# Minibinder variants against a DUF4926 domain-containing protein

The target is a DUF4926 domain-containing protein, and the sequence used here may represent a single domain of it.

Target sequence: MTEAVIARSTALQPTSTKVVADWNALMPGDFVTVLESYTVPHSGWIDDLTEDGRIVWLVLAFGGGRRMFFREDGDIITVEVP

Starting design, a 90-residue minibinder: SDEETLAWALAILAALAAEGAPLTESVVLRILADHGVDASDVEVTPGSAPVFVFERDGNTFRYVIRGDRVYLIARINGRRSQFAKRLARQ

Here is the predicted structure of the unmutated complex.
């Protein structure tokens, strides 16, 4: 039996994914992932947000442009926390 | 067609963007009415980024005013798209 090489996550700092329940807790510059329809991820930086927690604007990573997301659409925002 | 529907929604966006007067609720509703959207069919959410929502032929259209821009968010046959135009300065 060949000795298996144990592959670990190579993240330099362990993180966990947290769902952002209240969008008004986000701040411009925060890096987030939005799960469109719970399945399609869009990652980027918060560019603007409304204080009522209903609308965020992201600058998407990898040249994906600037996109708005509405809380009422049911999309989920997650962040990585150390 | 979906293309004609989007072109119509973009024409509204352009009209909103070209409006020289502040985009108050009454002004936006008038522009929407000029394009065939009855004001009674529009849901308005006031605030720092006012939102005007209506449905037409199973599609959903949102117009959002924030800062120096107006936005269109359209859901046409289940597909989301977004557009922005700078407001006329005056």

The binding site lies mostly on the target's strands, where I55, W57, M68 and F70 form a hydrophobic surface. The site also includes the target's basic R54, R66 and R67 and two groups of acidic residues: D48, E51 and D52 in one, and E36, E72, D73 and D75 in the other.

All structures and binding effects described here come from computation rather than experiment. Each variant is made from, and compared with, the current lead, which at first is the starting design.

## The binder strands facing target M68 and F70

The first variant changes R to M at position 62, on the binder's third strand. Predicted binding to the target is greatly diminished. In the lead, R62 rests against target F70 and forms a salt bridge with target D73. Methionine offers a long nonpolar chain but no charge, so the missing salt bridge is a plausible cause. The variant has no reliable bound model, which leaves its own contacts unknown.

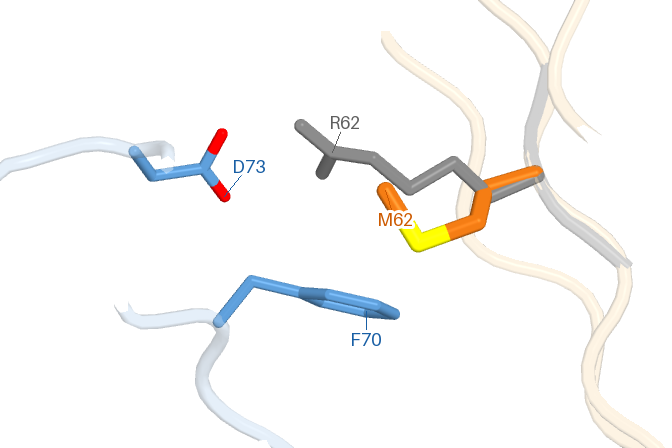
R to M at position 62, overlaid on the lead's pose, with the old side chain in gray, the new one in orange and target F70 and D73 in blue. The close-ups each come from a single predicted structure, whose polar contacts are dashed; some don't hold up in repeat predictions, and the text doesn't count them.

Relative to the current lead, a variant combining A to Y at position 49 with R to I at position 62 is predicted to bind far worse. Binder A49 sits in a loop that grazes target T50, I55 and W57. Tyrosine adds considerable bulk there, while isoleucine at 62 cannot pair with target D73. The complex cannot be modelled with confidence, and the loss cannot be divided between the two mutations.

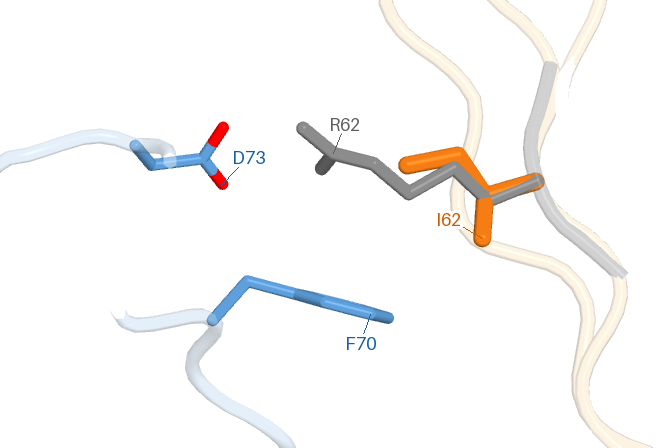
R to I at position 62, overlaid on the lead's pose beside target F70 and D73.

With V to A at position 64, modelled engagement with the target fades. This third-strand valine lies against both M68 and F70 of the target, whereas alanine reaches only M68. The smaller side chain probably leaves part of the hydrophobic surface less well covered.

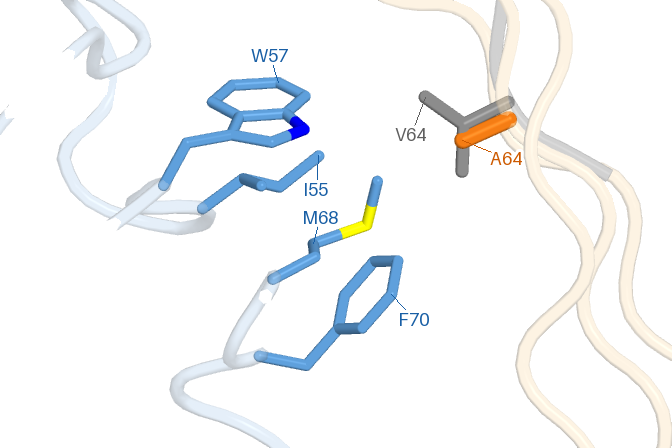
V to A at position 64, with target I55, W57, M68 and F70.

The interaction made by the variant with Q to V at position 82 loses much of its predicted strength. Binder Q82, on the fifth strand, lies along target R67 and M68 and hydrogen bonds to the M68 backbone. Valine is shorter and has no polar side-chain group to make that bond, which may be why no dependable bound arrangement emerges.

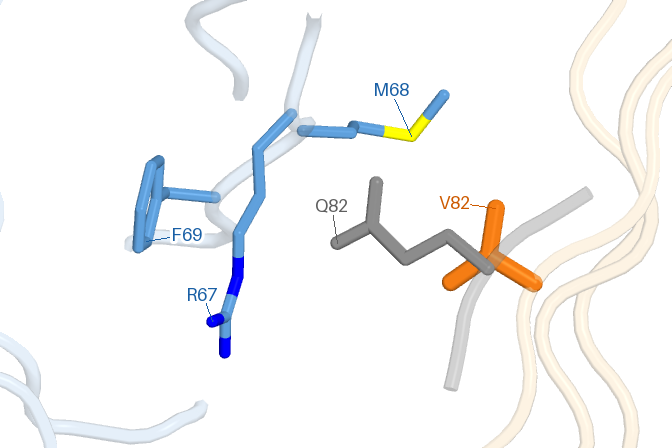
Q to V at position 82, with target R67, M68 and F69.

Here R to G at position 62 is examined together with Q to Y at position 82. Computed binding is sharply diminished. Glycine removes the side chain that meets target F70 and D73, and tyrosine replaces the amide that bonds to the backbone of target M68. The binder's placement becomes uncertain, and this variant alone cannot show which change matters more.

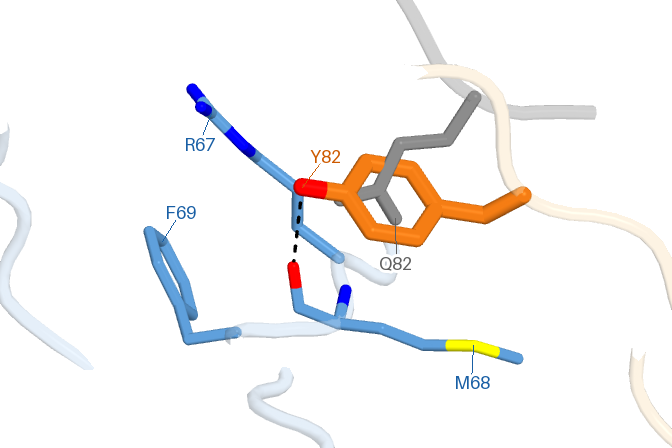
Q to Y at position 82 in the double mutant, with target R67, M68 and F69.

Compared with the lead, Q to K at position 82 is expected to bind far worse. Lysine is long and polar, but it replaces glutamine's neutral amide with a positive charge next to target R67. Charge repulsion and loss of the bond to the target backbone could both contribute, although the modelled complex is too uncertain to confirm either.

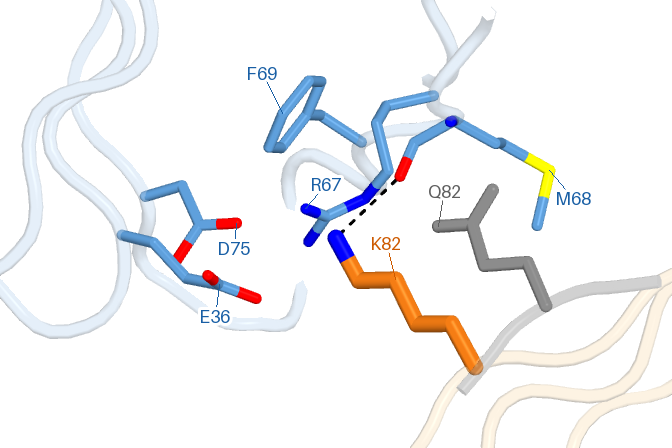
Q to K at position 82, with target E36, R67, M68, F69 and D75.

When Q to Y at position 82 is made alone, predicted engagement weakens. Tyrosine still lies against target R67 and M68, and binder R75 gains a salt bridge with target D73, but the hydrogen bond to the M68 backbone is gone. The retained packing may explain why tyrosine costs less than valine or lysine. The milder result also suggests that glycine at 62 contributes to the double mutant's larger loss.

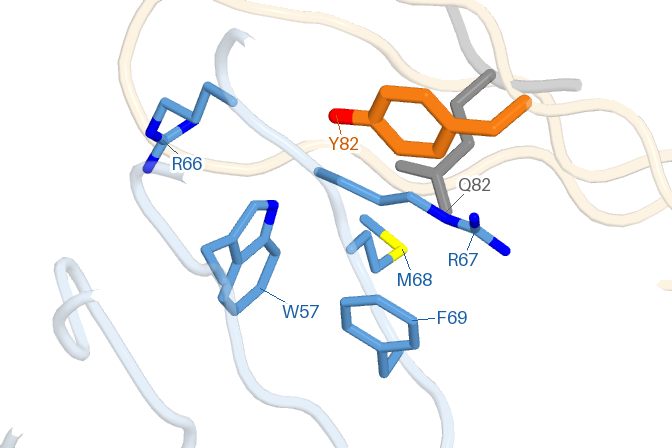
Q to Y at position 82, with target W57, R66, R67, M68 and F69.

With R to A at position 62, the computed interaction loses a great deal of strength against the lead. Alanine has neither the reach to cover target F70 as arginine does nor a charge to pair with target D73, and the binder cannot be placed reliably. Since the much longer methionine also fares badly, charge appears to be an important part of what R62 supplies.

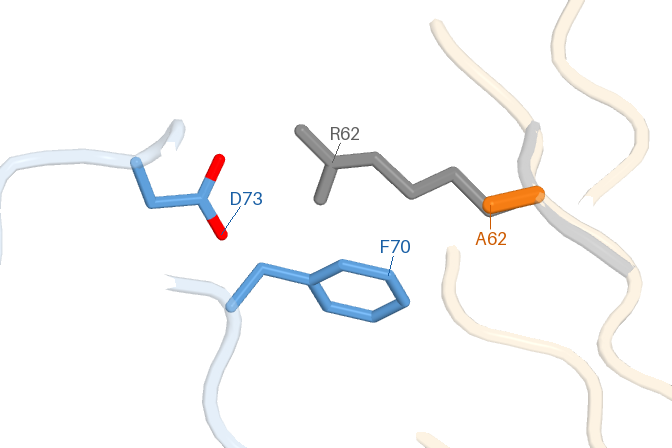
R to A at position 62, overlaid on the lead's pose beside target F70 and D73.

## The binder loop beside target T50 and E51

The next variant carries A to S at position 49, and its predicted binding is diminished. Alanine makes light contact with target T50, I55 and W57, and serine keeps only the touch on T50. A hydroxyl may suit this largely hydrophobic edge less well than a plain methyl group. Binder V64 picks up a contact with target I55, apparently without making up the difference.

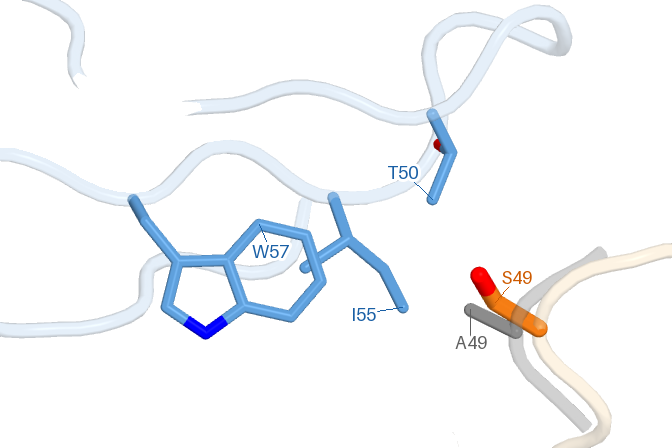
A to S at position 49, with target T50, I55 and W57.

Relative to the current lead, S to D at position 48 is predicted to bind better. Serine at this loop position has no consistent contact with the target, while aspartate hydrogen bonds to the backbone of target E51. A carboxylate is a good acceptor for a backbone NH, and the bond seems to outweigh both the nearby negative charge of E51 and the loss of packing between binder Q82 and target R67. This variant becomes the lead.

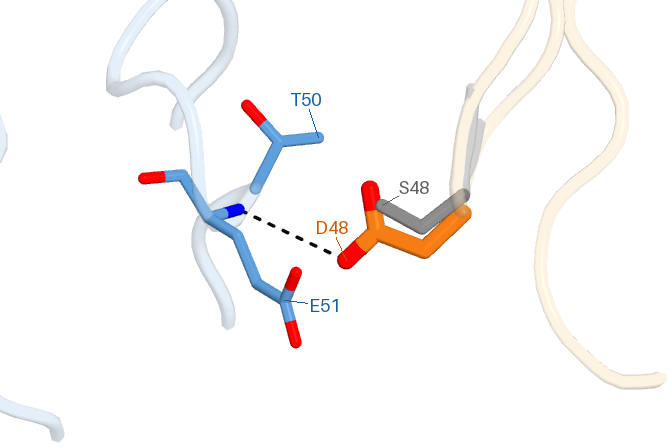
S to D at position 48, with target T50 and E51.

## Polar contacts around the hydrophobic surface

With Y to M at position 71, modelled engagement falls steeply. Binder Y71, on the fourth strand, sits against target W57 and M68 and hydrogen bonds to target R66. Methionine keeps both nonpolar contacts but loses the hydrogen bond. Hydrophobic contact alone therefore seems insufficient here, though the roles of the hydroxyl and the rigid ring cannot be separated.

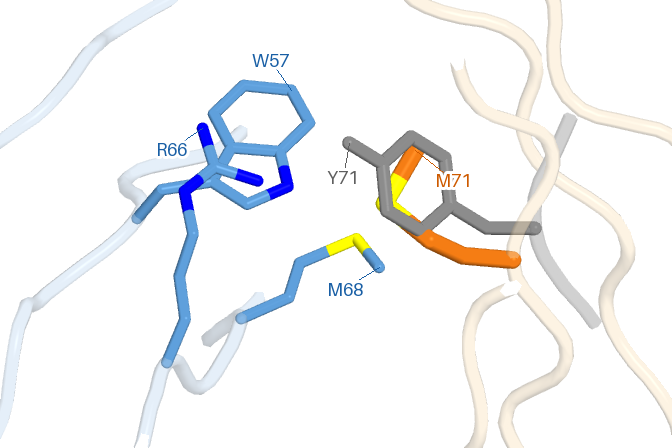
Y to M at position 71, with target W57, R66 and M68.

A variant pairing D to Y at position 48 with R to T at position 75 makes a far weaker predicted interaction than the lead. Tyrosine leans on target E51 but gives up the aspartate's bond to its backbone. Binder position 75, on the fourth strand, has no lasting target contact as either arginine or threonine. The visible change is thus at 48, but an indirect effect from 75 cannot be excluded.

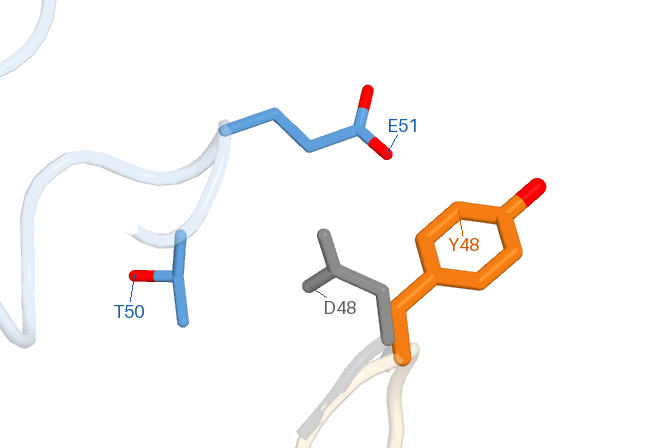
D to Y at position 48, with target T50 and E51.

Here the mutation is R to Y at position 62, and computed binding is greatly reduced by it. In the current lead, R62 forms salt bridges with both E72 and D73 of the target. Tyrosine preserves the contact with target F70 and loses both bridges. New links from binder T45 to target R54 and from binder R75 to target D73 do not compensate, which strengthens the case for a positive charge at 62.

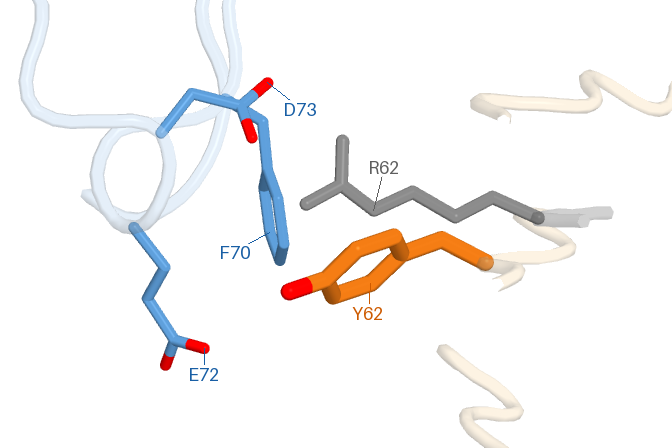
R to Y at position 62, with target F70, E72 and D73.

Against the lead, R to M at position 66 is expected to bind far worse. Binder R66, on the third strand, forms a salt bridge with target D48, hydrogen bonds to the backbone of target L49 and lies against target W57. Methionine retains only the W57 contact, so the arginine's charged, hydrogen-bonding tip probably provides much of its value.

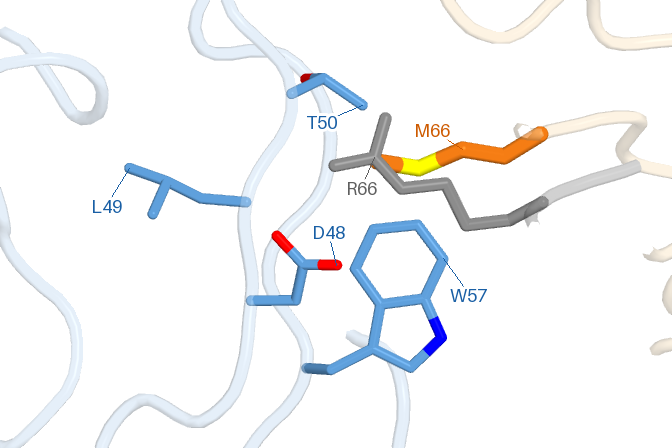
R to M at position 66, with target D48, L49, T50 and W57.

## The binder strands over target I55, W57 and F70

With V to I at position 51 and V to R at position 53, predicted engagement intensifies. Both positions are on the binder's second strand. In the lead, V51 only brushes target I55 and V53 makes no stable contact. The larger I51 settles against target I55 and F70, R53 just reaches the oppositely charged target E72, and binder R80 gains contact with target R67. Fuller packing and charge complementarity may both help, but neither mutation is tested alone. Both are carried forward in the new lead.

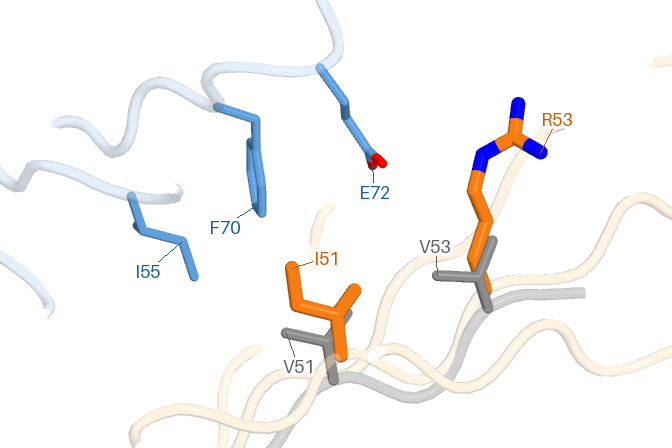
V to I at position 51 and V to R at position 53, with target I55, F70 and E72.

The modelled interaction gains strength with I to A at position 73. Isoleucine, on the fourth strand, contacts target M68 and F70, and alanine keeps only F70. Binder I51, V64 and R80 also lose their contacts with target F70, M68 and R67, respectively. In exchange, R80 lies against target E36 and forms salt bridges with target E36 and D75. The smaller side chain may let the binder settle in a way that favors these charge pairs. This variant takes over as the lead.

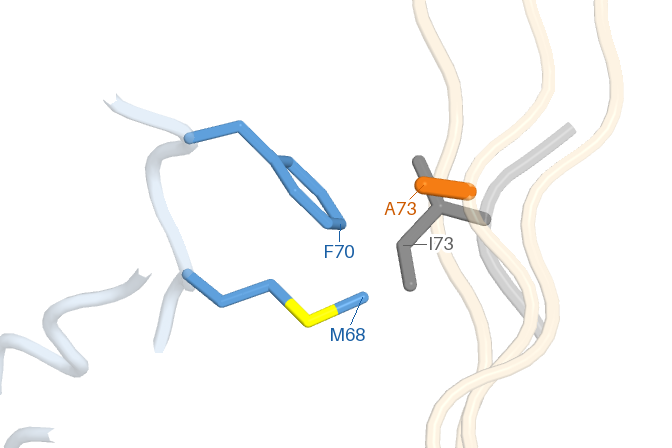
I to A at position 73, with target M68 and F70.

Here G to A at position 20 is combined with R to K at position 66. Predicted binding is essentially unaffected, and the lead stays as it is. Binder position 20 is in a loop and makes no regular target contact in either form. Lysine at 66 keeps the salt bridge with target D48 and the contact with target W57, but not the bond to the backbone of target L49. That bond may be dispensable when the charge remains, provided the mutation at 20 is not masking a cost.

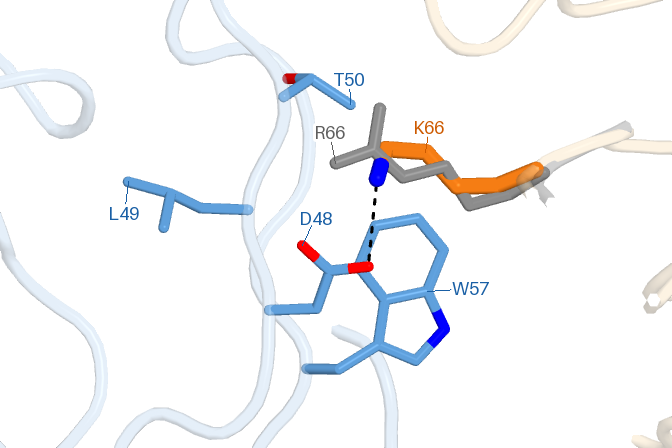
R to K at position 66, with target D48, L49, T50 and W57.

Relative to the current lead, A to L at position 73 is predicted to bind worse. Leucine touches target F70 as alanine does, and binder I51 regains its own contact with F70, so the contacts do not explain the decline. Alanine outranking both isoleucine and leucine suggests that there is little room for bulk here.

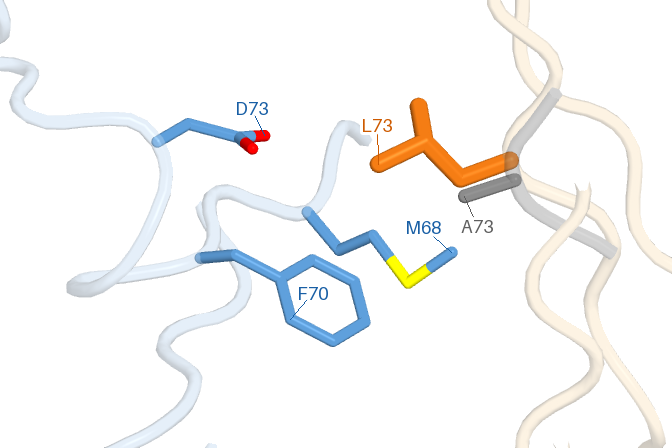
A to L at position 73, with target M68, F70 and D73.

With R to V at position 66, computed engagement fades. Valine still meets target W57 but loses the salt bridge with target D48 and the bond to the backbone of target L49. Together with the methionine and lysine variants, this points to charge as the main requirement. The drop is smaller than with methionine, but the two are compared with different leads.

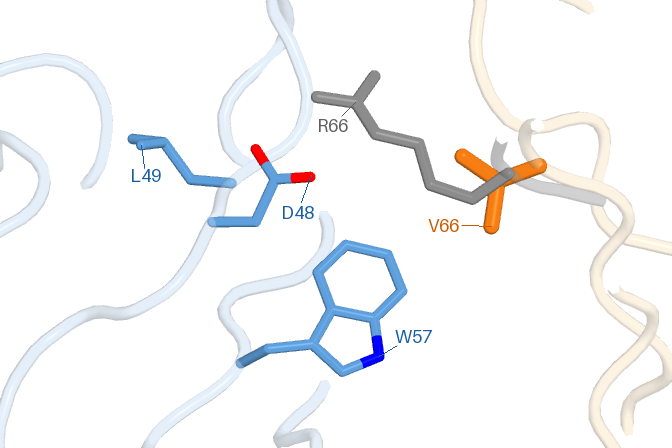
R to V at position 66, with target D48, L49 and W57.

## The whole interface

The best design overall carries four mutations: S to D at position 48, V to I at position 51, V to R at position 53 and I to A at position 73. It is predicted to bind far better than the starting design, and its interface is modelled with confidence.

Final sequence: SDEETLAWALAILAALAAEGAPLTESVVLRILADHGVDASDVEVTPGDAPIFRFERDGNTFRYVIRGDRVYLAARINGRRSQFAKRLARQ

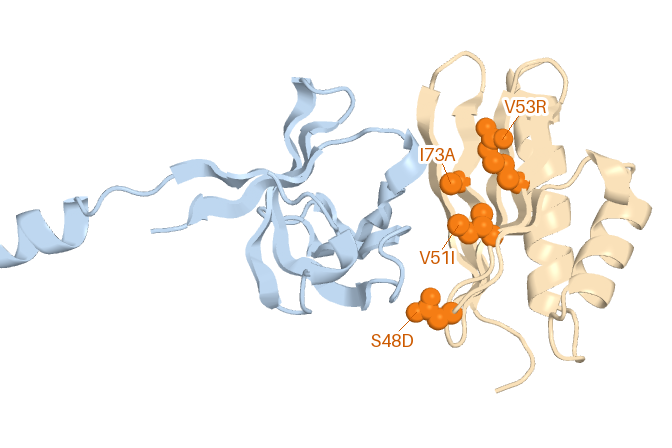
The final complex, with the target in pale blue, the binder in pale orange and the side chains that differ from the starting design as orange spheres.

The predictions favor a binder that covers the target's hydrophobic surface with side chains of fitting size. In the final model, binder V64 contacts target I55 and F70, binder I51 contacts target I55, and binder Y71 covers target W57 and M68 while bonding to target R66. More bulk is not always favored: valine outranks alanine at binder position 64, but alanine outranks isoleucine and leucine at 73. At binder position 49, alanine is preferred to serine.

Around that surface, the predictions favor positive side chains facing the target's acids. Binder R62 pairs with target E72 and D73, and binder R66 pairs with target D48, a role lysine also appears able to fill. Binder R53 bridges to target E72 and binder R80 to target E36 and D75, though their individual contributions are untested. Side chains that hydrogen bond to the target's backbone complete the interface, with binder D48 reaching target E51 and binder Q82 reaching target M68.

The changes to avoid, on these predictions, are uncharged residues at binder positions 62 and 66, and replacements at 71, 82 and probably 48 that give up the hydrogen bond, even when they still pack against the target.